User: The target is a monooxygenase from Pseudomonadota, and the binder is an antibody Fv.

Target: MHIVQINYRRPDMPKAEWEARYTDERARQFLDVPGLLWKIWLDGEEERLAGGIYLFADRASAEAYAGGPIVARMQANPDFAEVSVRVFAVRRRMSEITRAPIDFDRLAAE

Starting binder: VH: QVQLVQSGAEVKKPGSSVKVSCKASGGTSRNYSFSWVRQAPGQGLEYLGWIFLVNLKSKYNEKFKGRVTITADKSTSTAYMELSSLRSEDTAVYYCARTENWLFSDDGDPTYWGQGTMVTVSS VL: DVVMTQSPLSLPVTLGQPASISCRSSQSLVDFFDYTNLYWFQQRPGQSPRRLIYKVSDRDSGVPDRFSGSGSGTDFTLKISRVEAEDVGVYYCMQGLPSSATFGQGTKLEIK

Structure prediction before any mutation:
């Protein structure tokens, strides 16, 4: 299992205006990302930071997303500044001990 | 230059299944998809589904979920579309298309189409 | 499901004259990153489809500049500034979200 961690700085605009982009419909589009198991959407609150933590079934899926069209759209849009994209392997045992919400056994059966 | 060659025309009876192949040759990209689109005689285009070759994950148009299976063989750059429980309404030309990354990716990357495969369902 | 509605469905045009095709989606095609997932395809008689335009207005390589796309949100237009004989065929708009891609009904362009 692999995590893609993405962070960026949102533009200096009223937060309510920025928040209008967070719609159920736009979130559902991520359900079609190949190999994505879940996404945690991040809010920097008082700071102009935002991003996501993405769990992928395997390295190939994570790397394909990190170099894929969704990330490319984000990097091409100036409203998404200082984009950081990092890929990590998940440490199974340590994550299990700390009760990460990850079903490692589900992927072993797949 | 990428070329897509599909398997030949088929005549099938209602209730049977059909499996159409699509082989890509040429090109250097590793991150691409095959999409399947059909066109009944005198009708418009209808999307069936796709497969992402990087991880072999596939997604289907909900209308066809349960009857369509899309698979691929990375080693031969070949995609397959199988449609089961055939009906006369499934008579169509079936096209494969290859796109970079996910379905209909941007950045001006070309989309390549196969020649089409006529599938006729008749009793 | 996103429904894509084209008009007209039949478009007879005199050679050298402009043509305009409308496409409407049942919902906004703008994603979280301000990308509009709208595409135009051309299918000449007896041929496979060909993509003309992606991202509403961007022409694919080799597409003549007499083709232009415009629109935003849910309402889109394909224009041909001067129709040539080779432009005969059926034109489709499409929304290109993964696994849910949907075509319009098609607009048959014919020379009068």
């Amino acid at each position: 299992m692999h995590i893609v961690q993405i962070n960026y700085r949102r533009p200096d605009m009223p937060k309510a205006e920025w928040e209008a982009r967070y719609t159920d419909e736009r979130a559902r589009q991520f359900l079609d990302v190949p190999g994505l198991l879940w996404k945690i959407w991040l809010d920097g609150e008082e700071e102009r930071l935002a991003g996501g933590i993405y769990l992928f079934a395997d390295r190939a899926s994570a790397e394909a997303y990190a170099g894929g069209p969704i990330v490319a759209r984000m990097q091409a849009n100036p409203d998404f500044a200082e984009v950081s994209v990092r890929v990590f392997a998940v440490r199974r045992r340590m994550s299990e001990i700390t009760r990460a919400p990850i079903d490692f056994d589900r992927l072993a059966a797949e | 230059q990428v070329q897509l060659v599909q398997s030949g025309a088929e005549v099938k009876k209602p209730g049977s299944s059909v499996k159409v192949s699509c082989k890509a040759s040429g090109g250097t990209s590793r991150n691409y998809s095959f999409s399947w689109v059909r066109q009944a005689p005198g009708q418009g285009l209808e999307y069936l589904g796709w497969i992402f070759l990087v991880n072999l994950k596939s997604k289907y148009n909900e209308k066809f979920k349960g009857r369509v299976t899309i698979t691929a063989d990375k080693s031969t750059s070949t995609a397959y579309m199988e449609l089961s429980s055939l009906r006369s309404e499934d008579t169509a030309v079936y096209y494969c298309a290859r796109t970079e990354n996910w379905l209909f990716s941007d950045d001006g990357d070309p989309t390549y189409w196969g020649q089409g495969t006529m599938v006729t369902v008749s009793s | 499901d996103v429904v894509m509605t084209q008009s007209p469905l039949s478009l007879p045009v005199t050679l050298g004259q402009p043509a305009s095709i409308s496409c409407r989606s049942s919902q906004s095609l703008v994603d979280f990153f301000d990308y509009t997932n709208l595409y135009w395809f051309q299918q000449r008689p007896g041929q496979s489809p060909r993509r003309l335009i992606y991202k509403v207005s961007d022409r694919d390589s080799g597409v003549p500049d007499r083709f232009s796309g415009s629109g935003s949100g849910t309402d889109f237009t394909l224009k041909i500034s001067r129709v040539e004989a080779e432009d005969v065929g059926v034109y489709y708009c499409m929304q290109g979200l993964p696994s849910s891609a949907t075509f319009g009904q098609g607009t048959k362009l014919e020379i009068k």

Where do they meet?

Advisor: At a largely helical site on the target, with nonpolar residues such as Pro34, Trp41, Pro69 and Phe80 alongside charged Arg21, Asp32 and Arg73. All structures and binding effects here are computed, not measured. Binder residues carry HC or LC for heavy or light chain, and unprefixed residues are the target's. Numbering runs sequentially along each chain.

User: Any binding penalty from HC N101R with LC D34N?

Advisor: Yes, a large predicted penalty. HC Asn101 originally rests on Pro69, while LC Asp34 forms a salt bridge with Arg21 and a hydrogen bond with Asn77. Neutralizing that aspartate could ease repulsion from Asp79 but sacrifices the bridge. The variant has no reliable pose, so the cause is uncertain. The start remains the incumbent, the best design so far, on which the next step builds.

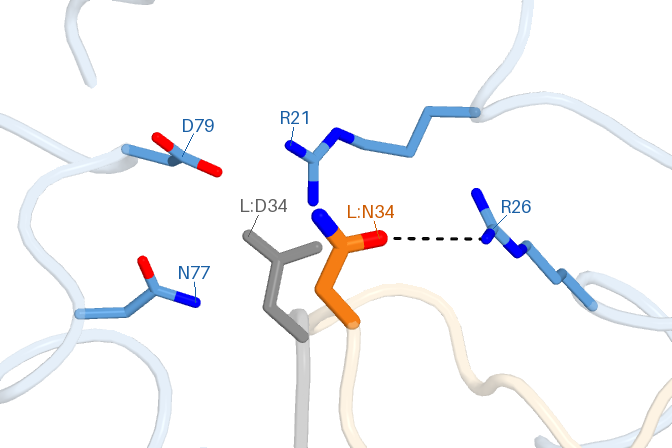
LC D34N near Arg21, Asn77 and Asp79, with the old side chain gray, the new one orange and target residues blue. Throughout, dashed lines are the polar contacts of just the one model drawn; the text counts only contacts that most of the models share.

User: Suppose HC K59N, LC V30D and LC F32W are introduced. What happens to binding?

Advisor: It is predicted to weaken greatly. HC Asn59 mostly loses the lysine's contact with Asp32, and the backbone hydrogen bond at LC 30 moves from Arg26 to Gln29. LC Trp32 keeps Arg21, Tyr22 and Trp41 and reaches Tyr8 and Trp18, but leaves Phe80. Neighboring LC Phe33 loses Phe30 and Arg73, suggesting an unfavorable shift of the loop.

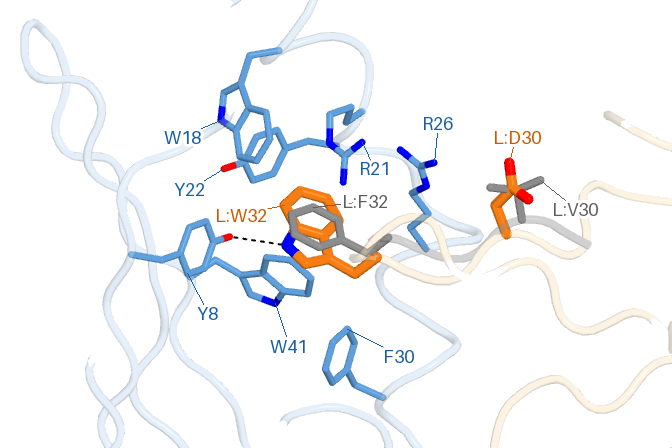
LC F32W and LC V30D among Tyr8, Trp18, Arg21, Arg26 and Trp41.

User: With HC S105D and LC F32G, should we expect improvement?

Advisor: No, expect a steep decline. HC Ser105 has no lasting target contact, whereas LC Phe32 nestles among Arg21, Tyr22, Trp41 and Phe80. Glycine would leave that pocket empty, a plausible cause, though the variant cannot be placed with confidence.

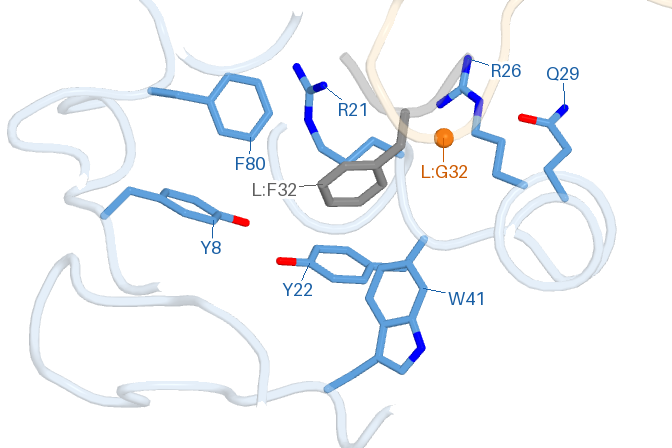
LC F32G overlaid on the incumbent's pose, near Arg21, Tyr22, Trp41 and Phe80.

User: Is a variant with HC V54I, LC N37Q and LC S99R going to bind worse?

Advisor: Yes, far worse by prediction. HC Val54 lies against Ala60, LC Asn37 hydrogen-bonds to Arg73, and LC Ser99 to Asp32. Every replacement is larger and might crowd its partner, but no dependable structure shows the new contacts.

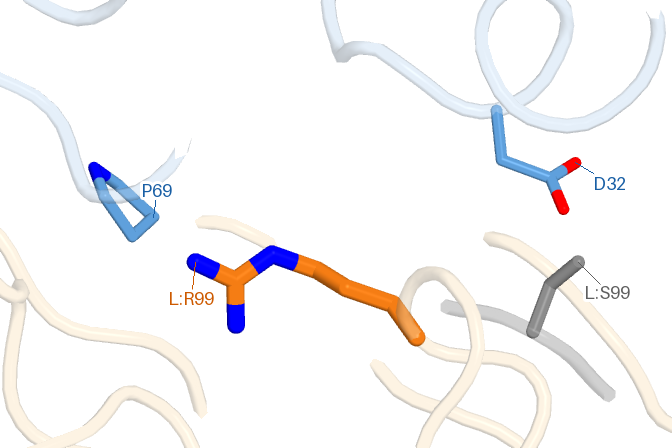
LC S99R overlaid on the incumbent's pose, with Asp32 and Pro69.

User: Any penalty from HC N55L, LC V30I and LC Y35D?

Advisor: Yes, a heavy one is predicted. HC Asn55 hydrogen-bonds to Ser61 and the Pro34 backbone, which leucine's side chain cannot do. LC Val30 bonds to Arg26 through its backbone, and LC Tyr35 lays a ring against Arg73. Losing those side-chain bonds and that ring may matter, although the new pose is unresolved.

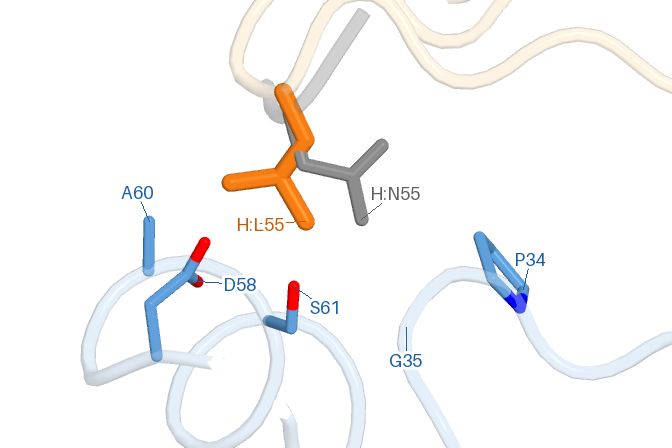
HC N55L overlaid on the incumbent's pose, beside Pro34 and Ser61.

User: Suppose we introduce HC V54Y, HC N101H and LC F32Q. What happens?

Advisor: Predicted binding falls sharply. The heavy-chain edits put bulkier groups where valine meets Ala60 and asparagine meets Pro69, while LC Gln32 offers a polar amide to the phenylalanine's largely aromatic pocket. Without a trustworthy pose, these remain possible mismatches.

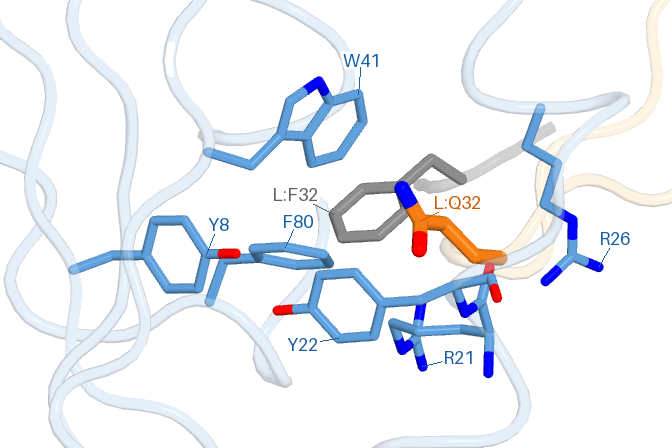
LC F32Q overlaid on the incumbent's pose, near Tyr22, Trp41 and Phe80.

User: If we introduce HC P110E and LC L97F, should the binder improve?

Advisor: Yes, improvement is expected. LC Leu97 only grazes Gln29, whereas phenylalanine settles against it, plausibly because the ring offers a broader face. Neither proline nor glutamate at HC 110 holds a target contact, though an effect on loop shape is possible. Both edits enter the new incumbent.

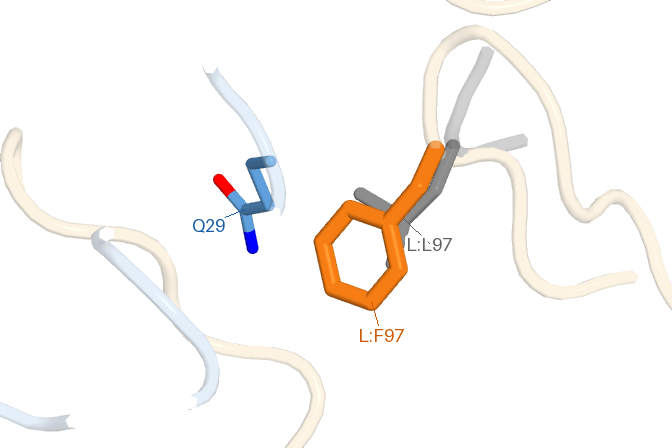
LC L97F beside Gln29.

User: Is the HC N31Y, LC N37D variant going to bind worse?

Advisor: Yes, much worse in the prediction. HC Tyr31 turns a glancing contact with Ala64 into packing, and LC Asp37 replaces a hydrogen bond to Arg73 with a salt bridge. However, HC Trp102 loses Tyr65, LC Phe32 trades Phe80 for Trp18, and LC Phe33 trades Arg73 for Tyr8. Disturbed aromatic packing may outweigh the local gains.

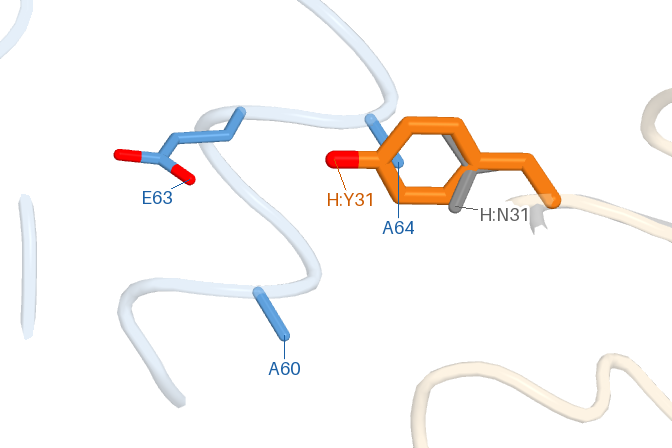
HC N31Y near Ala60, Glu63 and Ala64.

User: Any penalty from HC D106Y with LC F97L?

Advisor: None predicted, and no bonus either. HC Tyr106 rests on Pro69, which aspartate only brushes, while returning to LC Leu97 gives up that position's packing on Gln29. HC Lys59 also gains a salt bridge to Asp32 as LC Ser99 loses its hydrogen bond there. These changes may cancel, and the incumbent stays.

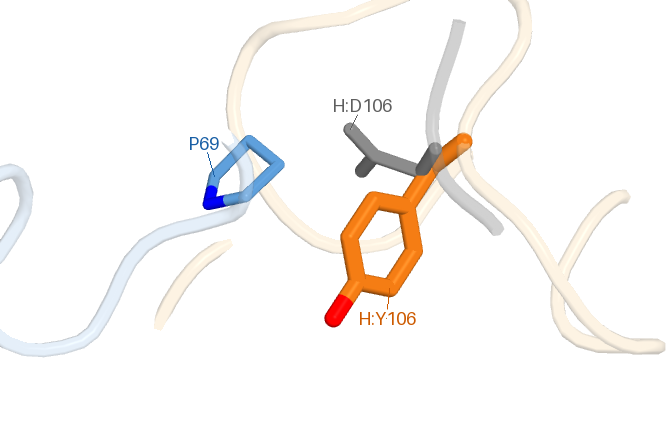
HC D106Y beside Pro69.

User: Suppose HC K59H and LC F97I go in. How does binding respond?

Advisor: It is expected to weaken greatly. HC His59 keeps the contact with Asp32 and adds a hydrogen bond to its backbone, and LC Ile97 still meets Gln29, so local contacts don't explain the drop. Elsewhere, HC Trp102, LC Phe32 and LC Phe33 again lose Tyr65, Phe80 and Arg73 respectively, which may contribute.

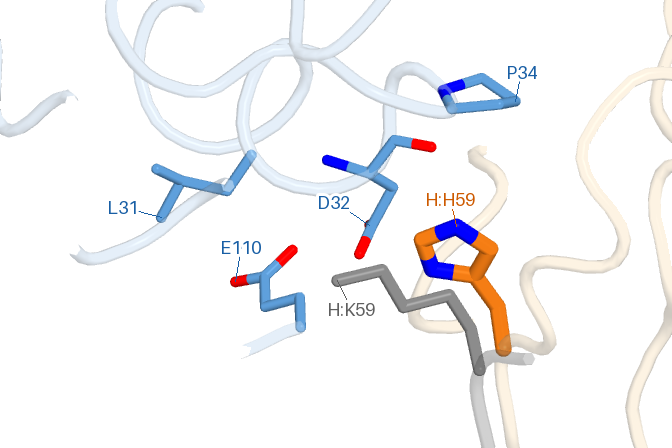
HC K59H near Leu31, Asp32 and Pro34.

User: With HC K57F, HC D106Y and LC P98L, should we expect improvement?

Advisor: Yes, predicted binding improves. HC Phe57 lies on Pro34, where the lysine only skims nearby Gly35. HC Tyr106 goes beyond aspartate's faint contact, packing against Pro69 and Arg73 and hydrogen-bonding to the Pro69 backbone. Aromatic faces generally suit proline rings. LC Leu98, like the proline it replaces, hardly engages the target, but LC Phe97 now reaches Glu25 and Arg26, and HC Lys59 forms a salt bridge with Asp32. The edits share the credit and all join the incumbent.

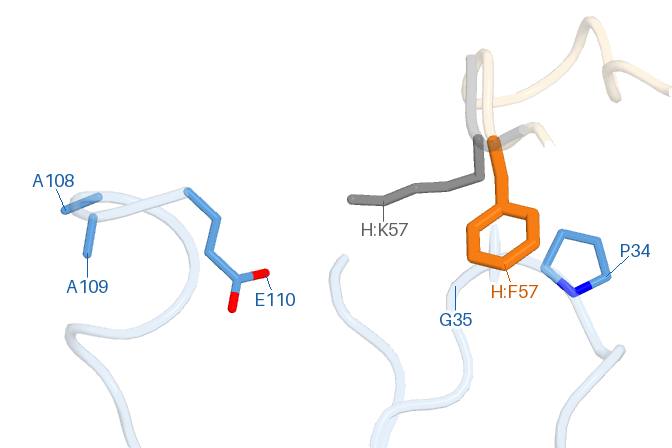
HC K57F near Pro34 and Gly35.

User: On this incumbent, are HC N31Y and LC N37D going to make binding worse?

Advisor: Yes, predicted binding is worse, though the drop is smaller than before. Tyrosine again firms up the Ala64 contact, and aspartate turns the Arg73 hydrogen bond into a salt bridge, while LC Phe32 loses Arg26. Since LC Asp31 already pairs with Arg73, another nearby acid may be unfavorable.

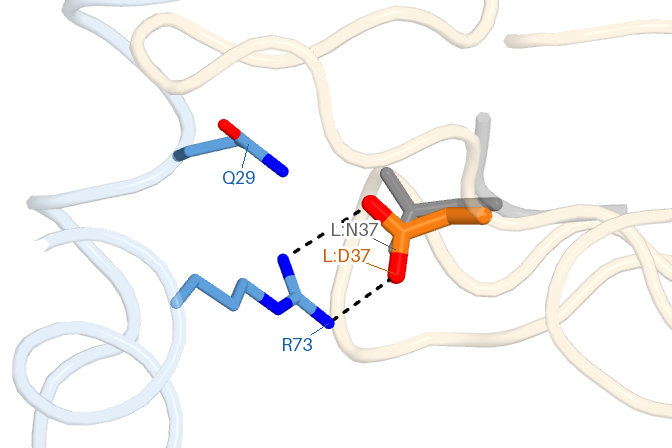
LC N37D with Gln29 and Arg73.

User: Any penalty from HC N31Y with LC A101H?

Advisor: Yes, a large one is computed. HC Tyr31 again fits more closely against Ala64, and neither residue at LC 101 keeps a target contact. HC Asn101 loses Pro69 while HC Leu103 gains Ile70. The bulkier histidine might displace neighboring loops, but the contacts don't establish that.

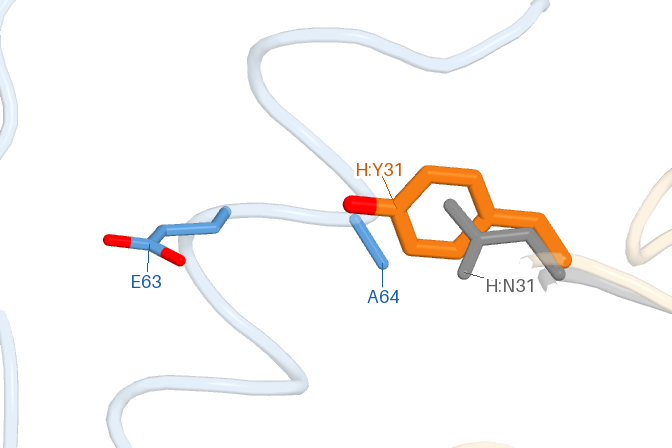
HC N31Y beside Glu63 and Ala64.

User: Suppose HC N31Y comes with HC E100N and HC T111I. What happens?

Advisor: Little change is predicted, so the incumbent stays. The tyrosine adds its packing on Ala64, and HC Arg30 gains a salt bridge to Glu63. HC 100 and HC 111 make no lasting target contact before or after. This suggests HC Tyr31 is tolerable and casts suspicion on its earlier partners, though compensation here is possible.

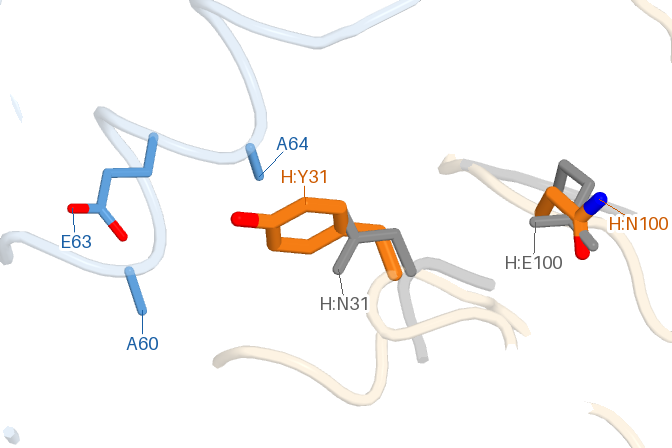
HC N31Y and HC E100N, with Ala60, Glu63 and Ala64.

User: Which design is best overall?

Advisor: The one carrying HC K57F, HC D106Y, HC P110E, LC L97F and LC P98L. It is predicted to bind far better than the start, with a confidently modelled interface.

Its sequence: VH: QVQLVQSGAEVKKPGSSVKVSCKASGGTSRNYSFSWVRQAPGQGLEYLGWIFLVNLFSKYNEKFKGRVTITADKSTSTAYMELSSLRSEDTAVYYCARTENWLFSYDGDETYWGQGTMVTVSS VL: DVVMTQSPLSLPVTLGQPASISCRSSQSLVDFFDYTNLYWFQQRPGQSPRRLIYKVSDRDSGVPDRFSGSGSGTDFTLKISRVEAEDVGVYYCMQGFLSSATFGQGTKLEIK

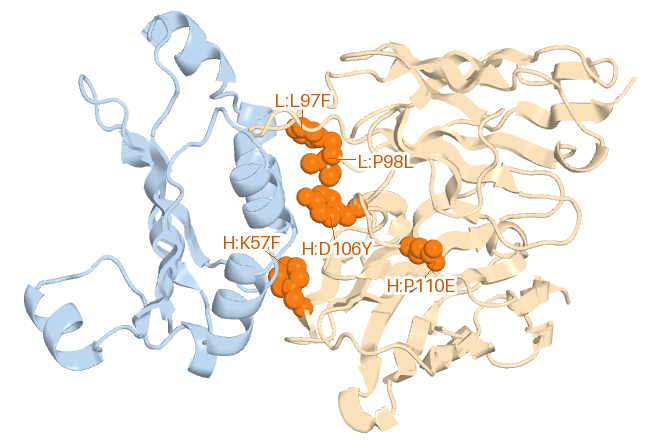
The whole final complex, with the target pale blue, the binder pale orange and side chains that differ from the start as orange spheres.

User: What does this target want from a binder?

Advisor: The predictions favor aromatic packing supported by polar contacts. LC Phe32 sits against Tyr22, Trp41 and Phe80, LC Phe33 against Phe30, Ile70 and Met74, and HC Trp102 spans Pro34, Tyr65 and Pro69. HC Trp50 and HC Phe52 also cover Pro34. The improving steps keep this core and add rings at HC 57 for Pro34, HC 106 for Pro69 and LC 97 for Gln29.

The favored polar partners are HC Asn55 for Ser61, HC Lys59 and LC Ser99 for Asp32, LC Asp34 for Arg21, and LC Asp31 with neutral LC Asn37 for Arg73.

The predictions argue against replacing LC Phe32, LC Asn37 or HC Lys59, and against adding contacts at the expense of existing aromatic packing. Because every step combines edits, these single-position preferences remain inferences.